The target is a cupin domain-containing protein of the (S)-ureidoglycine aminohydrolase type from Mesangiospermae, possibly a single domain of it: MATITMTPPWSSFSMKSSSREHKNSGSCSRLCQSIKAMRIEKPLEELYNVRVERNVSKERLAELGVSKWSVWKTGKCKLPWDWHVDQLVYIEEGEVRVVPEGSERFMRFVAGDLVRYPKWFEADLWFNDFYQERYKFRAYGDD

The starting binder is an antibody Fv: VH: QITLKESGPTLVKPTQTLTLTCTFSGFSLWDNQDTFSWIRQPPGKALEWLASIDDDDSKYYNPSLKSRLTVTKDTSKNQVVLTMTNMDPVDTATYYCAREEFFTFEYWGQGTLVTVSS VL: DIQMTQSPSSLSTSVGDRVTITCRASQDIDIDLAWYQQKPGKAPKLLIYDASKLQSGVASRFSGSGSGTDFTFTISSLQPEDVATYFCQQSYTLLYTFGQGTKLEIK

The site covers strand residues C77–P80, E95, R97, V99, P100, R108, D124, W126 and F127, with loop residues K76, E101, S103–F106 and N128. Target residues carry no prefix. Binder residues carry H: or L: for the heavy or light chain and are numbered sequentially along each chain.

At the start, H:F102 and H:F103 of CDR-H3 together cover a patch formed by R97, V99, F106 and W126. Around them, acidic binder residues pair with K76, K78, R97 and R108, while CDR-L3 lies along E104 and R105. All structures here are predicted, and every effect on binding is a computed judgment of the modelled interface, not a measurement.

The first mutant, H:E106→Q in CDR-H3, comes out level with the start in the prediction. The salt bridge to K76 fades to a glancing contact. The pose shifts, and K78 trades a hydrogen bond with H:T35 for a salt bridge with H:D55, which may compensate. The start remains the running best.

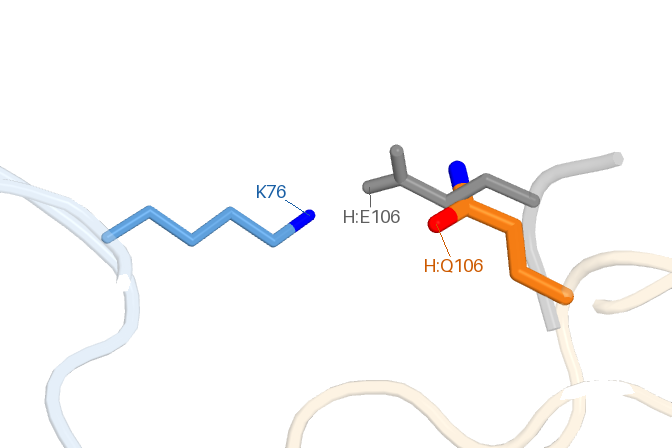
H:E106→Q beside K76, with the old side chain gray, the new one orange and the target blue. The close-ups each come from a single predicted structure, whose polar contacts are dashed; the text counts only contacts that most of the models share.

H:Q33→Y/H:D54→W, in CDR-H1 and CDR-H2, comes out ahead in the prediction and becomes the running best. H:Q33 rests against K78, whereas the tyrosine lies against C77 and W126 and hydrogen-bonds to the C77 backbone. H:D54 pairs with K78 but sits near the like-charged D124, whereas the tryptophan covers V99, D124 and W126. In the shifted pose, H:D55 pairs with K78, and H:D56 pairs with R20 while approaching D124. More buried nonpolar surface is a plausible cause, but this mutant alone cannot divide the credit.

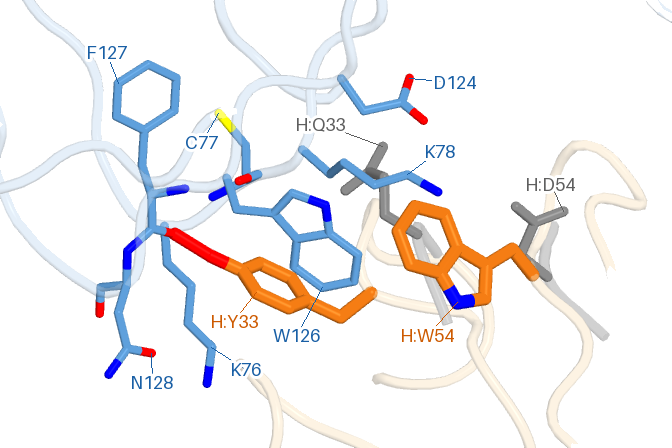
H:Q33→Y/H:D54→W near C77, K78, D124 and W126, with the old binder laid onto the new pose.

Reverting one of the pair, H:Y33→Q, makes no appreciable difference to the prediction. Glutamine gives up the backbone hydrogen bond and the W126 contact and settles against C77 and K78, while H:T35 reaches W126. This points to H:W54 as the main source of the preceding gain. The running best keeps H:Y33.

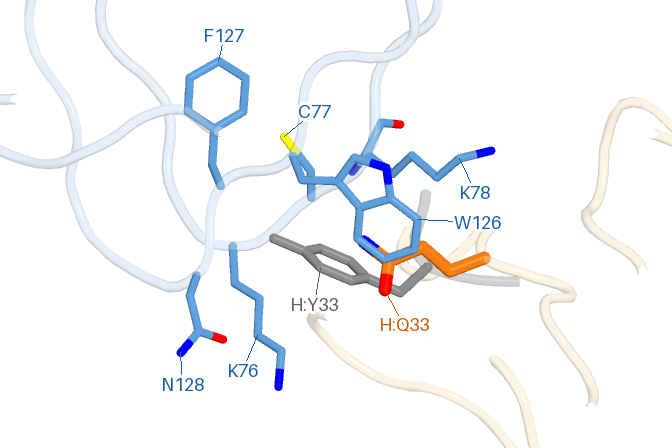
H:Y33→Q with C77, K78 and W126 among the surrounding target residues.

With L:D32→R in CDR-L1, the mutant falls far behind in the prediction. The aspartate touches F106 and forms a salt bridge with R108, and with arginine there the binder cannot be placed reliably. Repulsion from R108 is the likely reason.

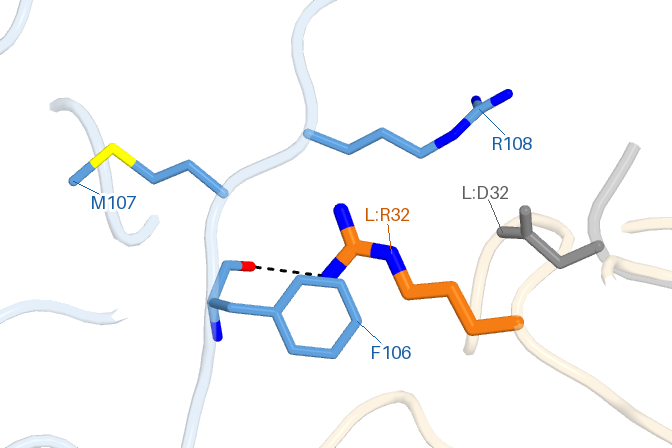
L:D32→R next to F106, M107 and R108.

H:F103→L in CDR-H3 also comes out far behind. Phenylalanine sits among R97, V99, F106 and W126, and the leucine mutant yields no trustworthy model of the complex. Being hydrophobic is apparently not enough here, and the site may need the reach and flat face of the ring.

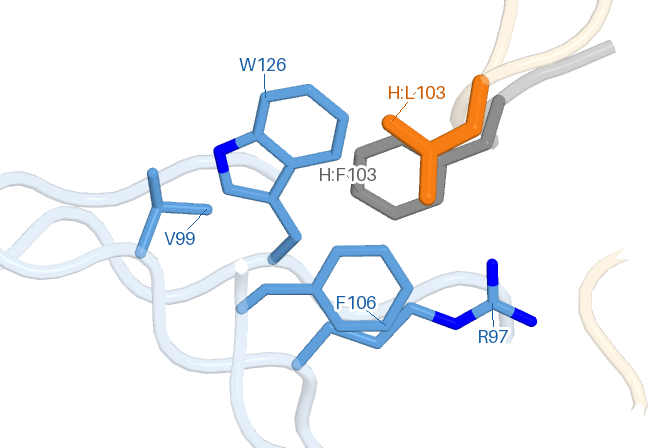
H:F103→L among R97, V99, F106 and W126.

The prediction puts H:Y60→F, in CDR-H2, ahead, and the substitution joins the running best. Tyrosine hydrogen-bonds to the S103 backbone and leans on E104, while phenylalanine only grazes S103. Elsewhere, H:T35 gains contact with W126. The local contacts do not explain the improvement, though the hydroxyl may cost more to strip of water than its hydrogen bond repays.

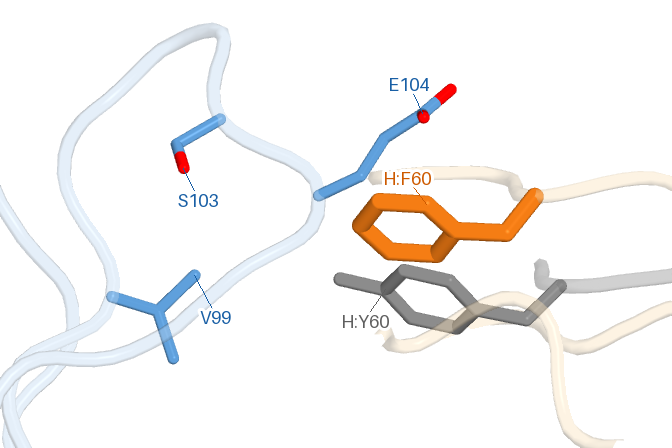
H:Y60→F beside V99, S103 and E104.

H:S58→L/L:L94→W, in CDR-H2 and CDR-L3, lands far behind in the prediction. H:S58 has no stable contact to lose, but L:L94 lies against E104 and shares a backbone-to-backbone hydrogen bond with it. The mutant has no dependable pose. Tryptophan might crowd that close approach, or leucine might suit its surroundings poorly, and the two effects cannot be separated.

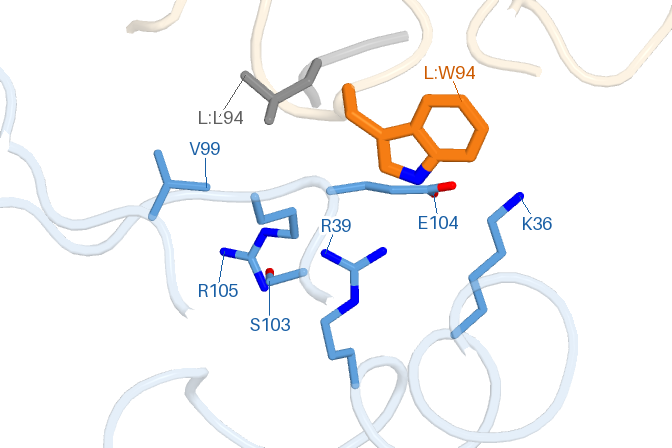
L:L94→W near S103, E104 and R105, with the mutant laid onto the earlier design's pose.

H:W54→P comes out well behind the running best, by a large predicted margin. The tryptophan spans K78, V99, D124 and W126, whereas proline scarcely reaches K78. The pose moves, taking H:Y33 off K76 and C77 and H:T35 off W126. Losing the broad ring probably unsettles this side of the interface, and proline may also constrain the loop.

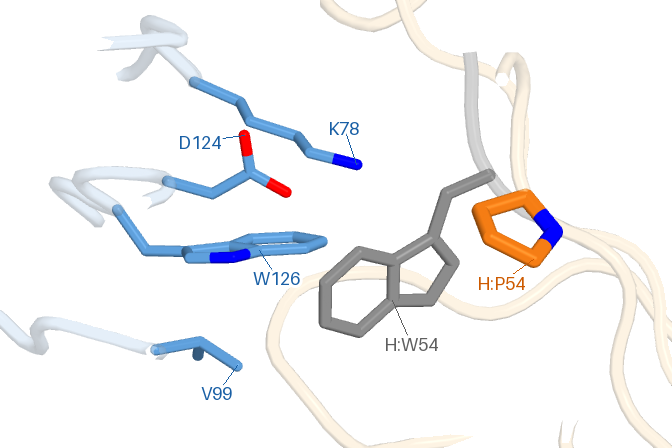
H:W54→P with K78, V99, D124 and W126.

The charge reversal H:E106→K leaves the prediction essentially unchanged and is not kept. In the running best the glutamate no longer holds a steady contact with the target, and lysine makes none either. A contact between L:I31 and R108 disappears without evident cost. As with glutamine earlier, the charge here seems to matter little.

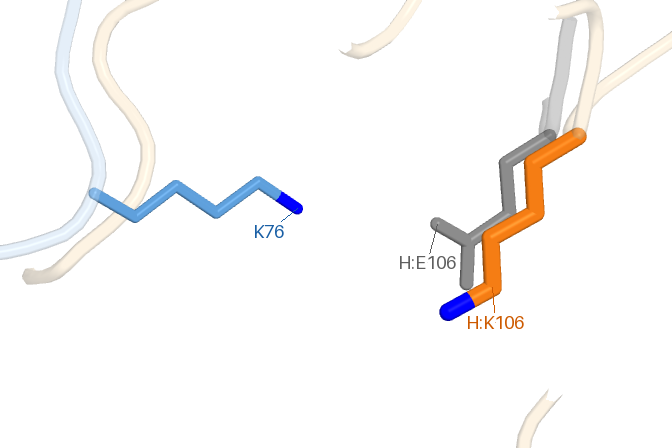
H:E106→K shown with K76.

H:S28→V in CDR-H1 ties with the running best in the prediction, so serine stays. Neither side chain engages the target consistently, which presumably leaves the added hydrophobic surface with nothing to bury against.

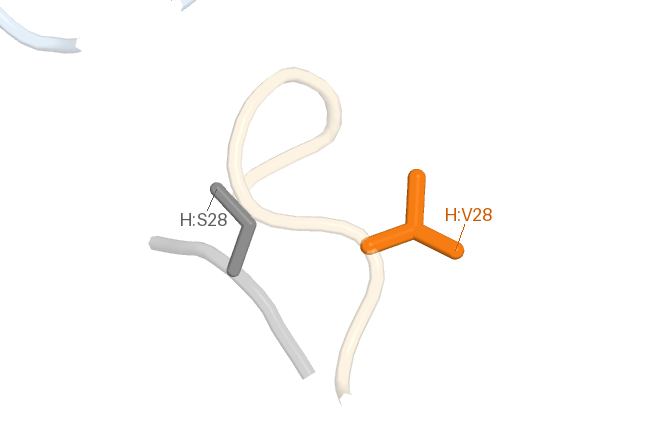
H:S28→V, with the old binder laid onto the new pose and no target residue close enough to draw.

For H:F60→E, the prediction drops far behind. Phenylalanine only brushes S103, yet the glutamate mutant cannot be positioned with any confidence. So light a contact hardly accounts for the drop. More likely, a negative charge is unwelcome near E104, where neutral rings are accepted.

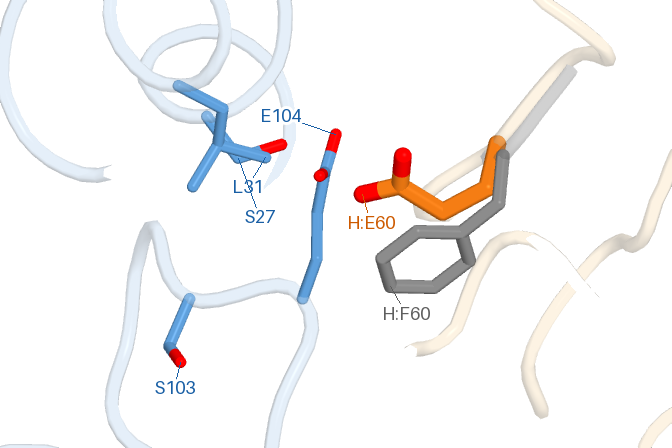
H:F60→E near S103 and E104, with the mutant laid onto the earlier design's pose.

H:F102→H in CDR-H3 likewise finishes far behind in the prediction. Phenylalanine lies against R97, W126, F127 and N128, and no reliable complex emerges with histidine. The smaller, more polar ring is probably a poor match for W126 and the aliphatic stretch of R97.

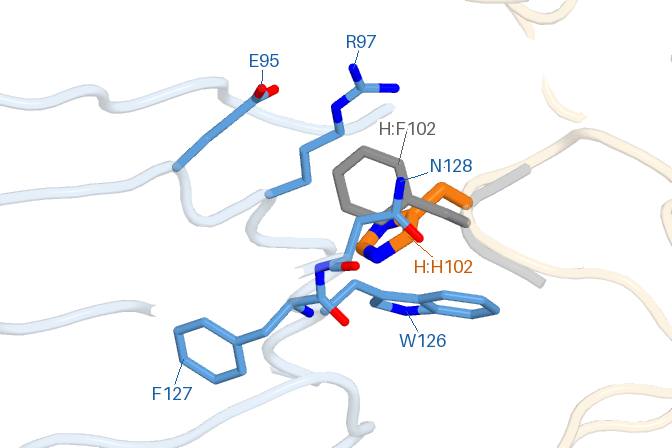
H:F102→H near R97, W126, F127 and N128, with the mutant superposed on the earlier design's pose.

H:F103→W comes out far behind as well. Tryptophan meets the same R97, V99, F106 and W126 as phenylalanine, but the interface changes around it. H:T35 leaves W126, L:I31 leaves R108 and L:Y92 loses its hydrogen bond to R105, although H:D56 gains a salt bridge to K78. Taken with the leucine result, this suggests a space closely fitted to phenylalanine, where a larger ring disturbs other contacts.

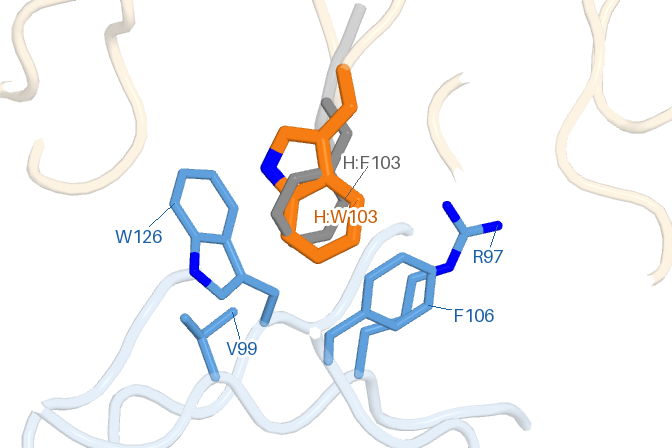
H:F103→W among R97, V99, F106 and W126.

The H:W54→V mutant trails far behind in the prediction. Valine keeps no steady hold on K78, V99, D124 or W126. As with proline, the pose shifts, H:Y33 loses K76 and C77, and H:T35 loses W126. Since both small residues behave alike, the missing tryptophan surface is a better explanation than any peculiarity of proline's backbone.

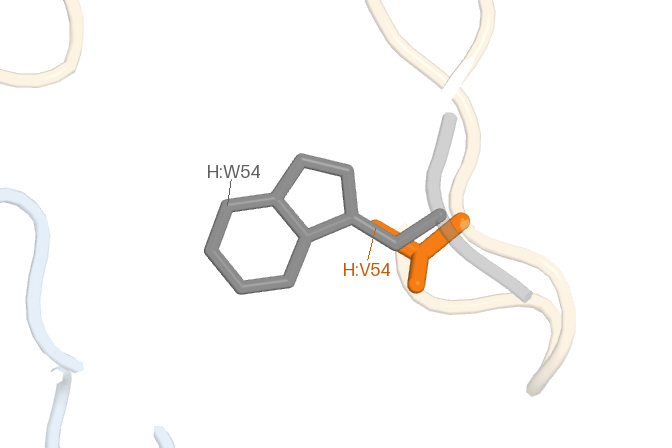
H:W54→V, with the old binder laid onto the new pose and no target residue near enough to show.

H:S58→K comes out ahead in the prediction and is carried into the running best. Where serine has no lasting contact, lysine extends along the target's E101 and D124 and forms salt bridges with both. Nearby, H:D55 settles against K78 and H:D56 pairs with it. A long, positive side chain appears to suit this acidic patch, and it may also ease the repulsion between H:D56 and D124.

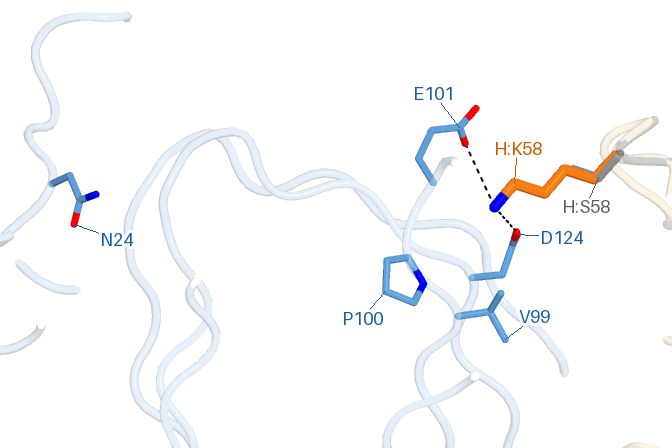
H:S58→K with target residues V99, P100, E101 and D124.

L:D32→Y draws level in the prediction, and the aspartate is retained. Tyrosine replaces the salt bridge to R108 with packing against R97, F106 and R108. Meanwhile L:D30 loses its own bridge to R108, and H:Y33 loses both W126 and a hydrogen bond to the F127 backbone. The new packing seems to offset these losses. It also suggests that arginine's trouble at this position is charge more than bulk.

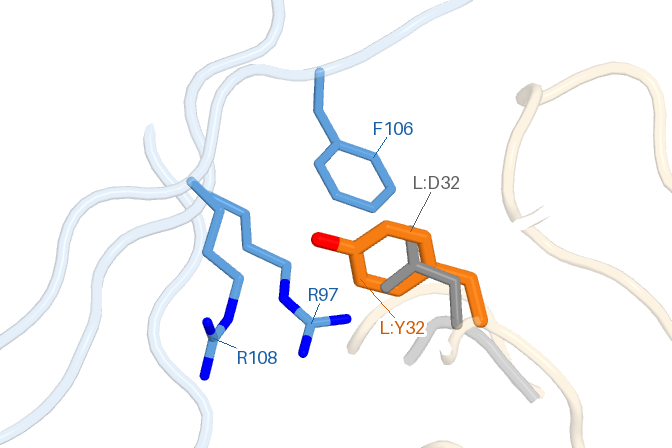
L:D32→Y against R97, F106 and R108.

H:D31→F in CDR-H1 is neither ahead nor behind in the prediction and is not adopted. Aspartate skims K76, C77 and K78, while phenylalanine rests on K76. H:N32 gains contact with C77 and a hydrogen bond to the K78 backbone, and H:E101 moves against K76. However, H:Y33 loses K76 and its hydrogen bonds to the C77 and F127 backbones, so contacts seem to be redistributed with no net benefit.

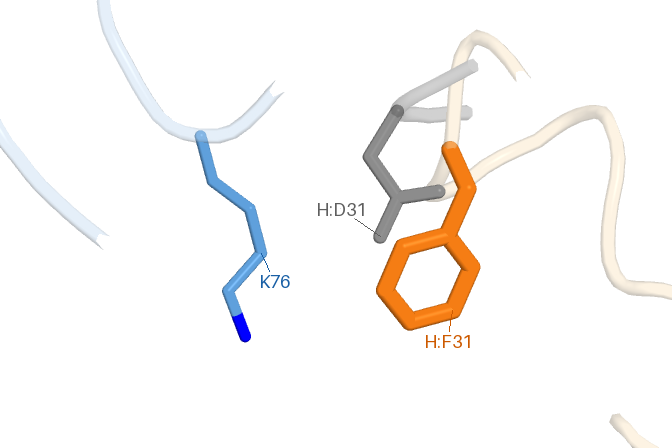
H:D31→F beside K76.

The best design overall carries H:Q33→Y/H:D54→W/H:S58→K/H:Y60→F. It comes out far ahead of the start in the prediction, with a confidently modelled interface.

Its sequence is: VH: QITLKESGPTLVKPTQTLTLTCTFSGFSLWDNYDTFSWIRQPPGKALEWLASIWDDDKKFYNPSLKSRLTVTKDTSKNQVVLTMTNMDPVDTATYYCAREEFFTFEYWGQGTLVTVSS VL: DIQMTQSPSSLSTSVGDRVTITCRASQDIDIDLAWYQQKPGKAPKLLIYDASKLQSGVASRFSGSGSGTDFTFTISSLQPEDVATYFCQQSYTLLYTFGQGTKLEIK

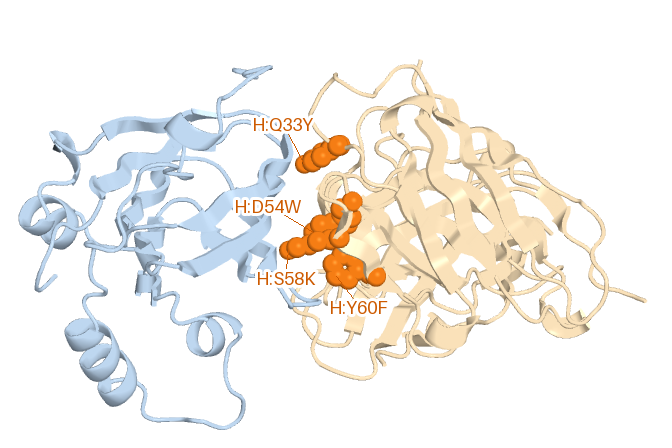
The whole final complex, with the target pale blue, the binder pale orange and the side chains that differ from the start as orange spheres.

Against this target, the predictions favor an aromatic core over R97, V99, F106 and W126, made of phenylalanine at H:102 and H:103 and tryptophan at H:54. Beside that core they favor lysine at H:58, facing the target's E101 and D124, and phenylalanine over tyrosine at H:60. The best model also keeps acidic residues opposite K76, K78, R97 and R108, and the backbone of L:L94 against E104, although most of these pairings are not tested individually. There is latitude at H:28, H:31, H:33 and H:106, and L:32 accepts either aspartate or tyrosine.

For predicted binding, the changes to avoid are a small residue at H:54, a more polar ring at H:102, and a smaller or larger side chain at H:103. The combination H:S58→L/L:L94→W is also disfavored, as are a positive charge at L:32 facing R108 and a negative charge at H:60 near E104.